Redesigning a minibinder against FMN reductase, one variant at a time

The target is FMN reductase from Alkalihalobacillus, and the binder is a minibinder of 80 residues.

Target sequence: MLHIVIISGSPYKSSRLNGLITYAQQFYARQGVKAEVLHVTDIPAEALIQAQFNHEKVKEFNKKVDKADLVIVASQVYKASFTGVLKTYLDLLPQDGLKDKSVLPFVIGGSLAHLLMVDYSLKPVLSALGAKWIAKGLYTVESDVNWDDSKELVLTKQAKERIDRTLTEFIK

Starting binder sequence: GPKRRLRRRIEEALQDADPEDRRPLQLVFLAFESADAADPPGDGVDLDDIEARITAIGRSKGYTDAEIAKSKRFLRQLAQ

Structure prediction before any mutation:
């Protein structure tokens, strides 16, 4: 049985990123695969900023990551990189905390101008955490992700095809 | 139009690229956006101008001559 954990580095819950994460979770559920979402913002801000390695919520998150076979690491693009919120949690993983995990970088940005942050900012951190294998990554542009009048997520055709293909390939 | 078609092809190539092609394709994207910002009303494509911008931007951002040449080859392929 595959254990999938999705780490959301979004600083707020009503983001396009979290909409895509819910989409991914539902996509896997239709395949009979459970994906658990860990929102970094559910950890108290003081625990993150003051690097409280022993905080009970941090330990809870780390146990869930430790049990996962597959980890999706999700972030917006902030300042040509991933979010500071995500980094504050990644700093609290134990040494080699992604050892034996397959990892998917899962990024949304305002444009393609900073796509290289996947390779030059995020992947180096994931590699340093001991990731067994890192997928090439998924980069989605914000304009491809919208909500209809019923607040259901709407993806452009090309974005949906790319996302679905990436999610399918990640669990093979 | 020709400009919108080329933009779409550049964007798709960059998003679908293997890691080794991302740097050259990123340079193509930046050069195209720079050219479009300088001439926004038209739907025309000036490939010579975009190639000049590939060189200028590439050098300012530390791209190698080989990467710049590869970027220009990608541009010509995508503009077909």
């Amino acid at each position: 049985m595959l254990h999938i954990v999705i780490i959301s580095g979004s600083p707020y819950k009503s983001s396009r990123l979290n909409g895509l994460i819910t989409y991914a979770q539902q996509f896997y559920a239709r395949q009979g695969v459970k994906a658990e979402v860990l929102h970094v913002t559910d950890i108290p801000a003081e625990a993150l900023i003051q690097a409280q390695f022993n905080h009970e919520k941090v330990k809870e998150f780390n146990k869930k990551v430790d049990k996962a076979d597959l980890v999706i690491v999700a972030s917006q693009v902030y300042k040509a990189s991933f979010t500071g919120v995500l980094k504050t949690y990644l700093d609290l993983l134990p040494q080699d905390g992604l050892k034996d995990k397959s990892v998917l970088p899962f990024v949304i940005g305002g444009s393609l101008a900073h796509l290289l942050m996947v390779d030059y900012s995020l992947k180096p951190v994931l590699s340093a955490l001991g990731a067994k294998w890192i997928a090439k990554g998924l980069y989605t542009v914000e304009s491809d992700v919208n909500w209809d009048d019923s607040k259901e997520l709407v993806l452009t055709k090309q974005a949906k095809e790319r996302i679905d293909r990436t999610l399918t390939e990640f669990i093979k | 139009g020709p400009k919108r078609r080329l933009r779409r092809r550049i964007e798709e190539a960059l998003q679908d690229a293997d890691p080794e092609d991302r740097r050259p394709l990123q340079l193509v994207f930046l050069a195209f956006e720079s050219a479009d910002a300088a001439d926004p009303p038209g739907d025309g494509v000036d490939l010579d101008d975009i190639e000049a911008r590939i060189t200028a931007i590439g050098r300012s951002k530390g791209y190698t001559d080989a990467e710049i040449a590869k970027s220009k080859r990608f541009l010509r392929q995508l503009a077909q």

All the effects on binding described here were computed by a model; none was measured in an experiment.

The first variant carried two substitutions on the binder's first helix, Glu11Gln and Gln15Asn. The modelled interaction got much weaker than that of the parent, here the starting design, which was kept. In the parent, Glu11 lay against the target's Leu112, while Gln15 touched Leu112 and Arg162 and its side chain hydrogen-bonded to the backbone of Tyr139. The model could not place the variant reliably, so its new contacts cannot be read. Asparagine is shorter than glutamine and may not have reached as far, but the two changes were made together and the loss cannot be assigned to either.

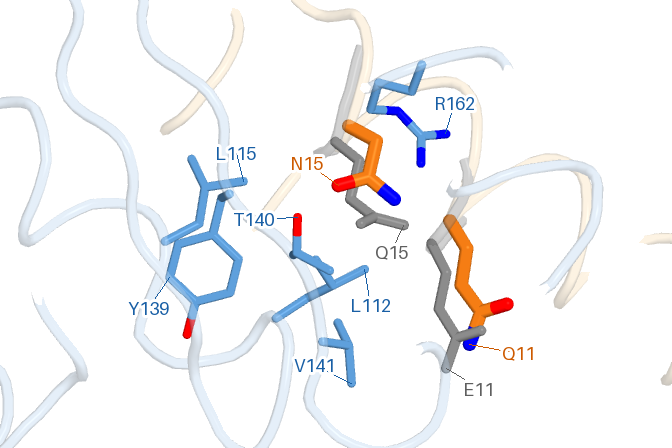
Gln15Asn and Glu11Gln near the target's Leu112, Tyr139 and Arg162, with old side chains in gray, new ones in orange and target residues in blue. Only one of the repeated predictions is pictured each time, with dashes for its possible hydrogen bonds; some don't hold up in repeat predictions, and the text doesn't count them.

The next variant combined Gln15Phe, on the first helix, with Ala17Gln, in the loop that follows it. The predicted interaction again became much weaker, and the starting design remained the parent. Gln15 had the contacts already described, and Ala17 only grazed the target's Lys136. No dependable placement came out of the model, so what the phenylalanine and the new glutamine would touch is unknown. Both new side chains are larger than the old ones and may have crowded the interface, though the pair does not show which mattered.

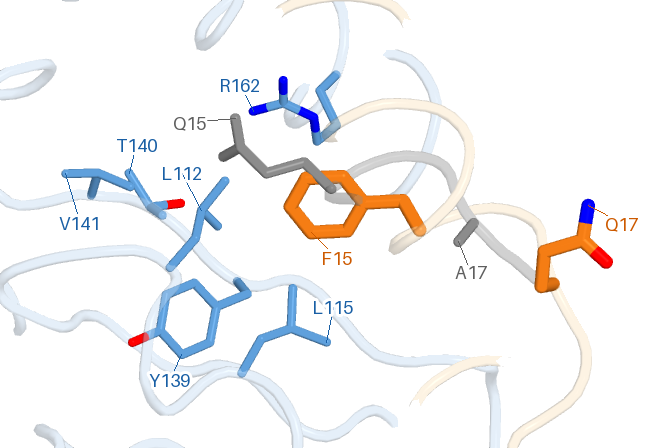
Gln15Phe and Ala17Gln, drawn with the target's Leu112, Tyr139 and Arg162.

Arg8Asn and Asp16Glu, both on the first helix, were tried together. This variant was also predicted to bind much more weakly than the parent, and neither substitution was kept. Arg8 had made only slight contact with the target's Gln158. Asp16 did more: its side chain formed salt bridges with Arg162 and Arg165, and its backbone hydrogen-bonded to Lys136. Glutamate keeps the negative charge but is longer, which may have disturbed a close-fitting arrangement. The model gave no trustworthy position for the variant, and the loss of Arg8 could equally have contributed.

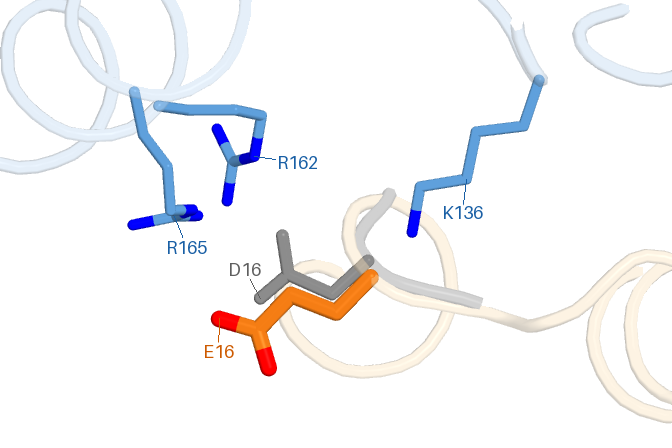
Asp16Glu, laid onto the earlier design's pose, with the target's Lys136, Arg162 and Arg165.

Glu12Asp changed a single residue on the first helix. The modelled interaction got stronger, and this variant became the new parent, with Asp12 carried forward. Glu12 had lain against the target's Gln158 and hydrogen-bonded to it. Asp12 instead formed a salt bridge with Arg162, while the binder's Arg8 took up a hydrogen bond to Gln158. The shorter side chain may simply suit this spot better. Because this was the only substitution, the predicted gain belongs to it.

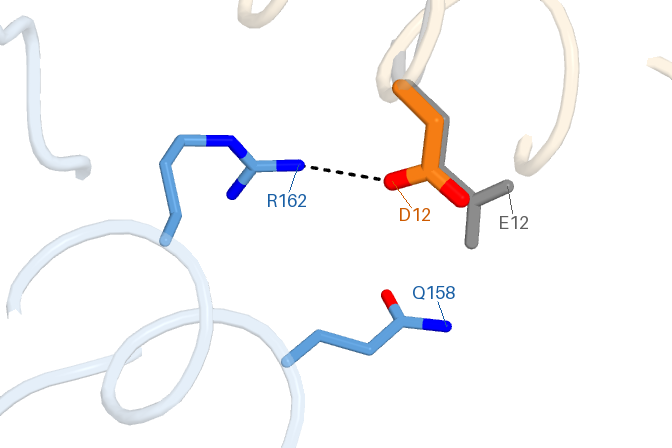
Glu12Asp beside the target's Gln158 and Arg162.

Gln15Phe was then combined with Arg22Lys, which lies on the binder's second helix. Against the Asp12 parent, the computed interaction was much weaker, so both were dropped. Phe15 gained contacts, touching Leu112, Leu115, Tyr139 and Arg162, but the glutamine's hydrogen bond to the Tyr139 backbone was gone. Lys22 kept the salt bridge with Asp119, yet lost the arginine's contact with Leu115 and its side-chain hydrogen bond to the backbone of Lys136. Elsewhere, Arg8 lost its hydrogen bond to Gln158, and Pro19 its contact with Lys136. Lysine offers fewer hydrogen-bonding groups than arginine, which may be part of the cost, but the pair leaves the shares unresolved.

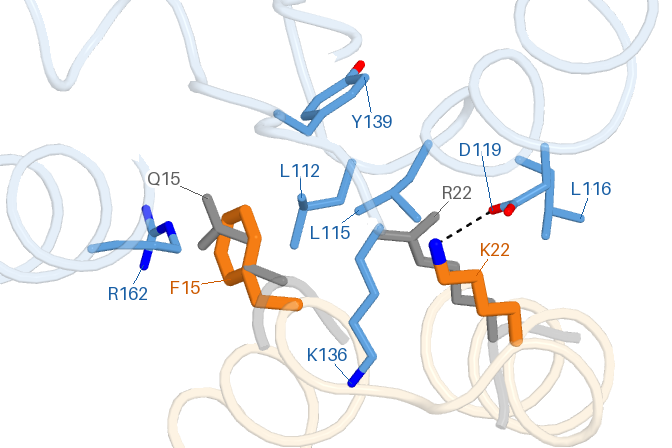
Arg22Lys and Gln15Phe, with the target's Leu112, Asp119, Lys136 and Arg162 among the residues drawn.

Gln15Leu, on the first helix, was paired with Tyr63Trp, in a loop far along the chain. The predicted interaction became stronger, and both substitutions were carried into the new parent. Leu15 lay against the target's Leu112, Tyr139 and Arg162, having given up the glutamine's hydrogen bond to the Tyr139 backbone. Trp63, like Tyr63 before it, made only marginal contact with Leu116. The binder's Gln26 lost its contact with Ala113. A nonpolar side chain of moderate size plausibly suits the surroundings of residue 15, and the contacts changed more there than at residue 63, but the gain was never separated between the two.

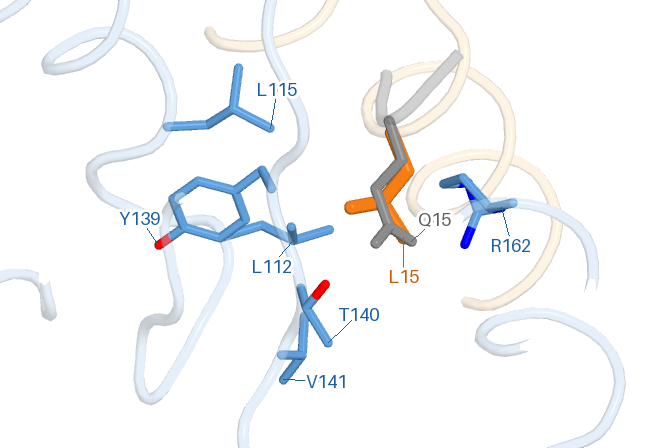
Gln15Leu, with the target's Leu112, Tyr139 and Arg162 among the residues drawn.

Ala17Ser was a small change in the loop after the first helix. It left the modelled interaction about as strong as before, and the parent kept its alanine. Both residues made only a fleeting contact with the target's Lys136. Serine adds one small polar group, and with so little of the target nearby it probably had nothing to gain or spoil.

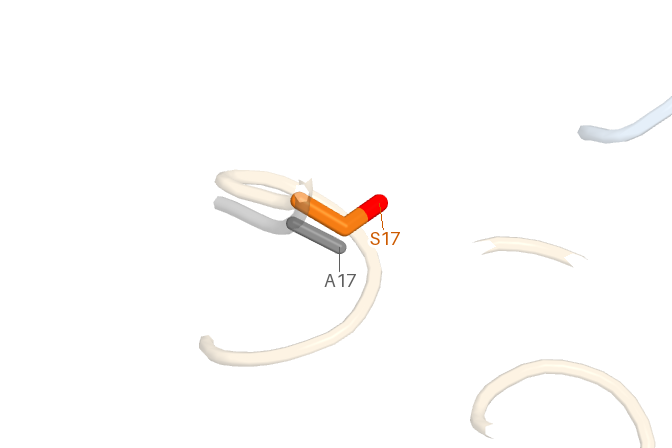
Ala17Ser, with no target residue close enough to be drawn.

Arg23Met replaced a charged residue on the second helix with a nonpolar one. The interaction was predicted to be weaker, and Arg23 was retained. In the parent, Arg23 lay along the target's Leu116 and Tyr120; Met23 made only light contact with the same two residues. Methionine is shorter than arginine and probably covered less of this surface. As a lone substitution, it can be held responsible for the predicted loss.

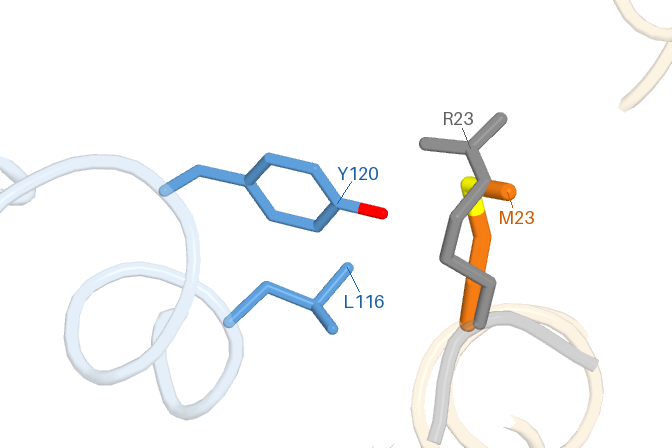
Arg23Met beside the target's Leu116 and Tyr120.

Arg22Asp reversed the charge at the neighboring position on the second helix. The computed interaction became much weaker, and the parent was unchanged. Arg22 had formed a salt bridge with the target's Asp119, touched Leu115 and used its side chain to hydrogen-bond to the backbone of Lys136, despite having the positively charged Lys123 close by. The model found no reliable placement for the variant. An aspartate here would face Asp119 with the same negative charge, and that repulsion is a likely reason for the loss, which this single change isolates.

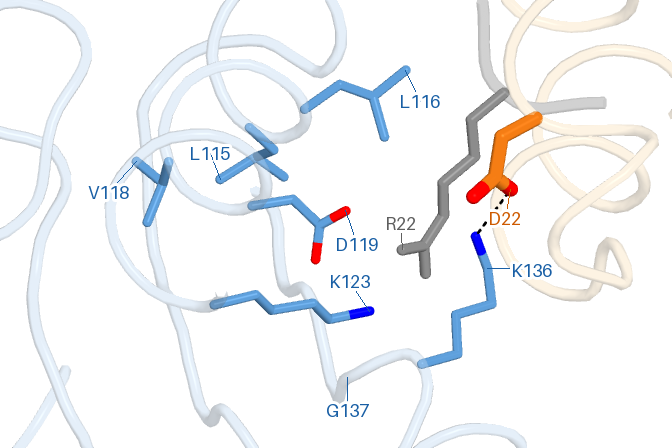
Arg22Asp, with the target's Asp119, Lys123 and Lys136 among the residues drawn.

Asp18His altered the loop between the first two helices. The modelled interaction was essentially unchanged, and the parent stayed in place with Asp18. That aspartate had formed a salt bridge with the target's Lys136, whereas His18 kept no lasting contact with the target. The salt bridge therefore seems to have added little to the predicted strength, perhaps because an exposed charge pair gains little over each partner's contact with water.

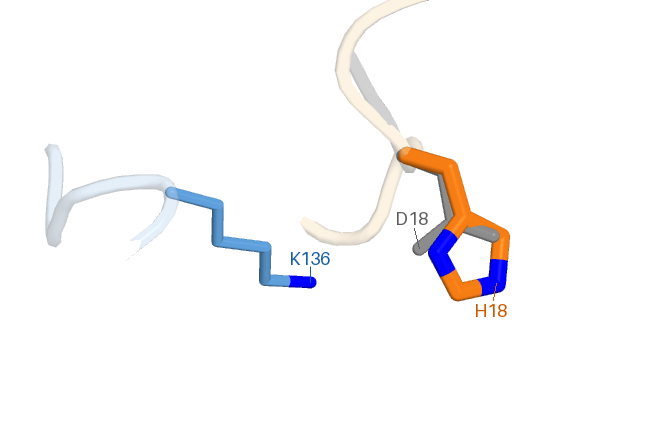
Asp18His near the target's Lys136.

Arg22Tyr and Arg23Val changed two adjacent residues on the second helix. The interaction was predicted to become much weaker, and both arginines were kept. Arg22 had its salt bridge with Asp119, its contact with Leu115 and its hydrogen bond to the Lys136 backbone; Arg23 lay against Leu116 and Tyr120. The variant had no dependable placement, so its own contacts are unknown. Neither new side chain carries a positive charge to pair with Asp119, which may have hurt, but the individual effects cannot be told apart.

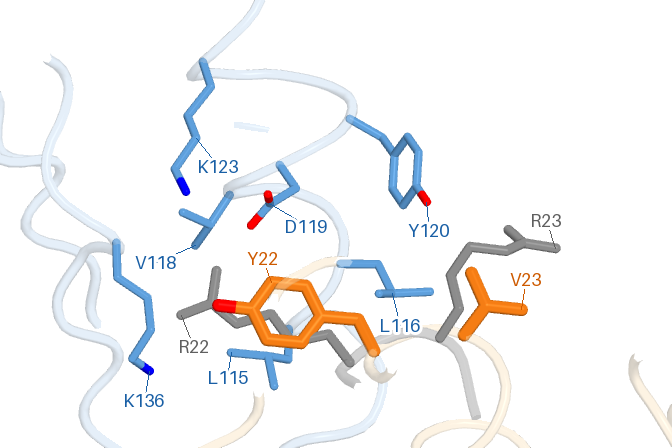
Arg22Tyr and Arg23Val, with the target's Leu116, Asp119 and Tyr120 among the residues drawn.

Glu11Lys, on the first helix, came together with Arg23Tyr, on the second. The modelled interaction was weaker than the parent's, and neither substitution was adopted. Lys11 kept the contact with Leu112 and added a salt bridge with the target's Asp144, and the binder's Leu15 gained a contact with Val141. Tyr23 still touched Leu116 but no longer reached Tyr120. That lost contact may have outweighed the new ones, though the paired design does not prove it.

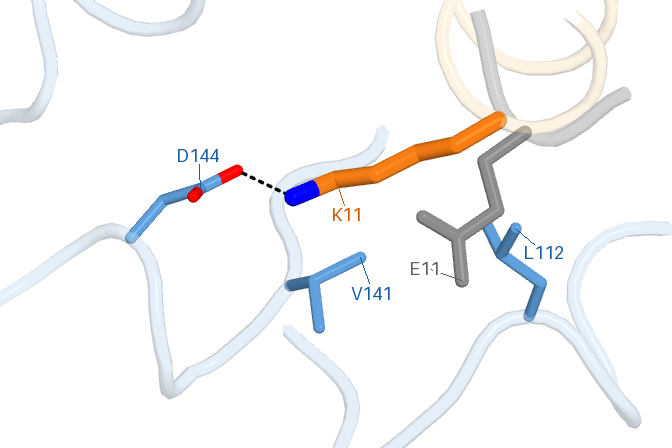
Glu11Lys, with the target's Leu112, Val141 and Asp144.

Leu15Met, on the first helix, was tested with Arg22Glu, on the second. The predicted interaction fell to a much weaker level, and the parent kept Leu15 and Arg22. Leu15 had lain against Leu112, Tyr139 and Arg162, while Arg22 held its salt bridge with Asp119. No placement of this variant could be trusted. The glutamate would put a negative charge near Asp119, a probable source of trouble; how much the methionine contributed cannot be separated.

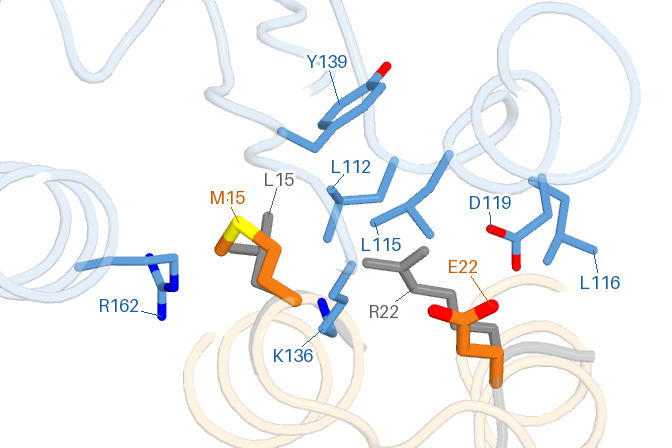
Arg22Glu and Leu15Met, with the target's Leu112, Asp119, Tyr139 and Arg162 among the residues drawn.

Leu14Glu placed an acid at a nonpolar position on the first helix. The computed interaction got weaker, and Leu14 was kept. The leucine had rested against the target's Leu112 and Leu115, and Glu14 retained only the contact with Leu115. A charged group is poorly suited to a spot lined by two leucines, which probably accounts for the loss from this single change.

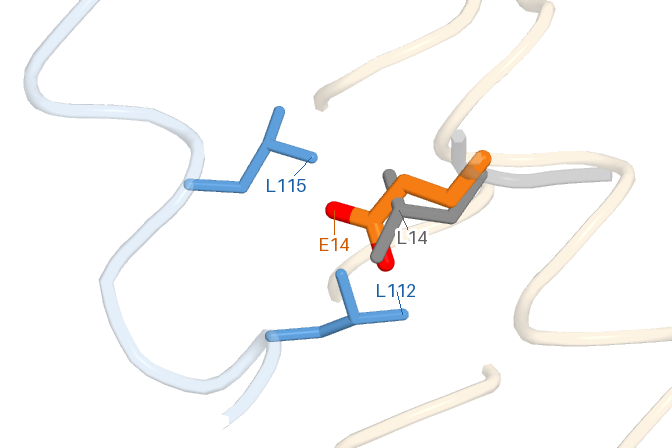
Leu14Glu beside the target's Leu112 and Leu115.

Gln26Thr, on the second helix, shortened a polar side chain. The modelled interaction became stronger, and Thr26 was carried into a new parent. Gln26 had used its side chain to hydrogen-bond to the backbones of Leu112 and Leu115 while also touching Leu116. Thr26 kept only the contact with Leu116, so the listed contacts do not explain the gain. One possibility is that the smaller, less polar side chain is easier to accommodate beside these leucines.

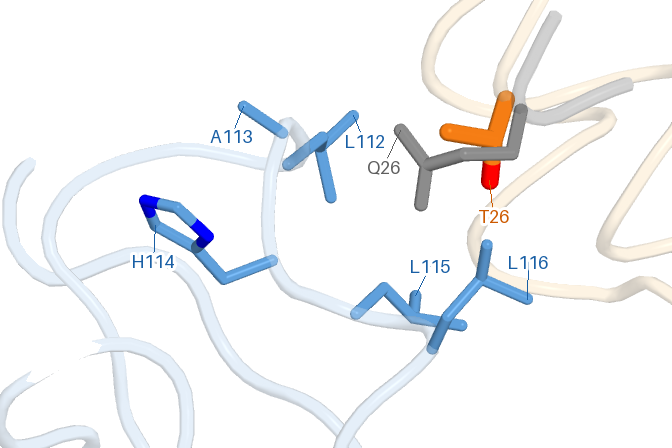
Gln26Thr, with the target's Leu112, Leu115 and Leu116 among the residues drawn.

Leu15Gln, on the first helix, was combined with Phe29Pro, on the second. The interaction was predicted to be much weaker, and the parent was left as it was. Leu15 had touched Leu112, Tyr139 and Arg162, and Phe29 had lain against Leu112 and Ala113. The model gave no position for the variant that could be relied on. Proline tends to disrupt helices, so Phe29Pro may have harmed the binder's own fold, but the return to glutamine was never tested apart from it.

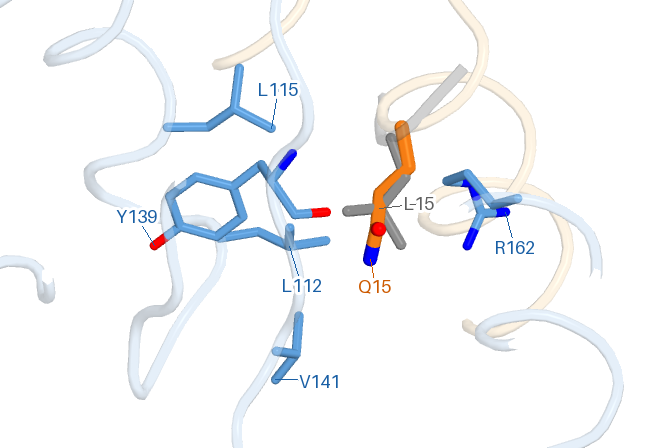
Leu15Gln, laid onto the earlier design's pose, with the target's Leu112, Tyr139 and Arg162 among the residues drawn.

Asp12Ser removed the acid on the first helix. The modelled interaction stayed about the same, and the parent kept Asp12. In that parent, Asp12 hydrogen-bonded to Gln158 and formed a salt bridge with Arg162; Ser12 made only faint contact with Arg162, and Arg8 lost its hydrogen bond to Gln158. These polar contacts thus appear to matter little to the prediction. Serine is also small, so the earlier gain from Glu12Asp may have owed more to size than to charge.

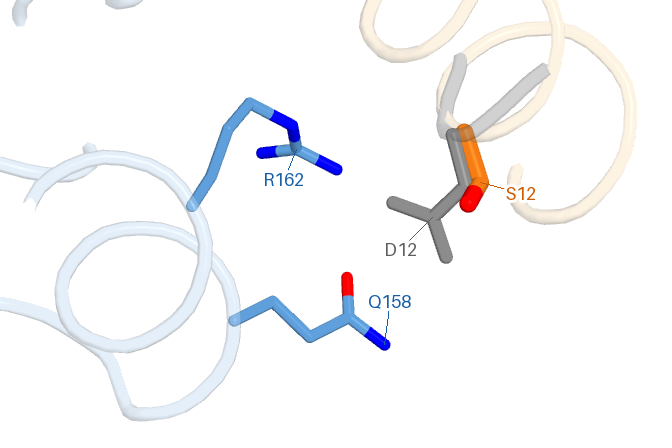
Asp12Ser beside the target's Gln158 and Arg162.

The best design overall was therefore the Gln26Thr variant, which combines Glu12Asp, Gln15Leu, Tyr63Trp and Gln26Thr. Its predicted interaction is much stronger than that of the starting design, and the model places it with confidence.

Final binder sequence: GPKRRLRRRIEDALLDADPEDRRPLTLVFLAFESADAADPPGDGVDLDDIEARITAIGRSKGWTDAEIAKSKRFLRQLAQ

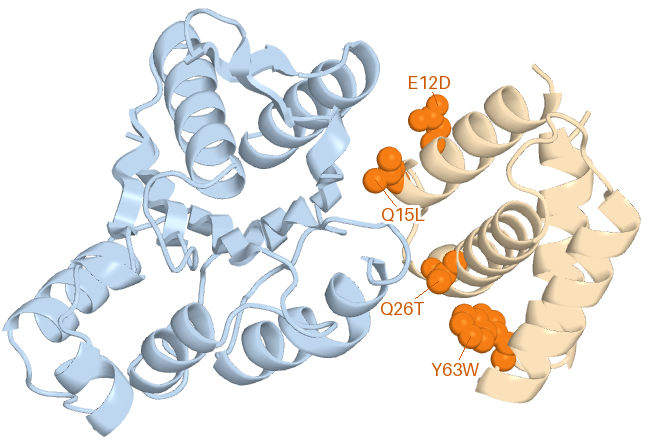
The whole final complex, with the target in pale blue, the binder in pale orange and the side chains that differ from the start as orange spheres.

The predictions favor a binder that lays two helices across this site. On the first helix, position 14 should be nonpolar to meet Leu112 and Leu115; an acid there was predicted to weaken binding. Position 15, facing Leu112, Tyr139 and Arg162, appears to favor leucine. Asparagine, phenylalanine, methionine and a return to glutamine all appeared in much weaker variants, but always beside another substitution, as did the favorable leucine. Position 12 favors a short side chain, either aspartate or serine, over glutamate. Asp16 is worth keeping for its contacts with Lys136, Arg162 and Arg165, although its one replacement was tested in a pair.

On the second helix, position 22 calls for arginine, which pairs with Asp119 and also reaches Leu115 and the backbone of Lys136. Aspartate alone was enough to weaken the prediction greatly, so negative charge is best avoided there. Lysine also appeared in a much weaker variant, though not by itself. Position 23 favors arginine along Leu116 and Tyr120, with methionine the clearest evidence against a substitute. Position 26 prefers threonine to glutamine, even at the cost of hydrogen bonds. Phe29 covers Leu112 and Ala113, and proline is a risky choice within that helix.

The loop between the helices looks more tolerant: Ala17Ser and Asp18His changed little, so the salt bridge from Asp18 to Lys136 seems dispensable. More broadly, the number of polar contacts was a poor guide to predicted strength here. What the predictions reward is nonpolar side chains of suitable size over the leucines, and a positive charge facing Asp119.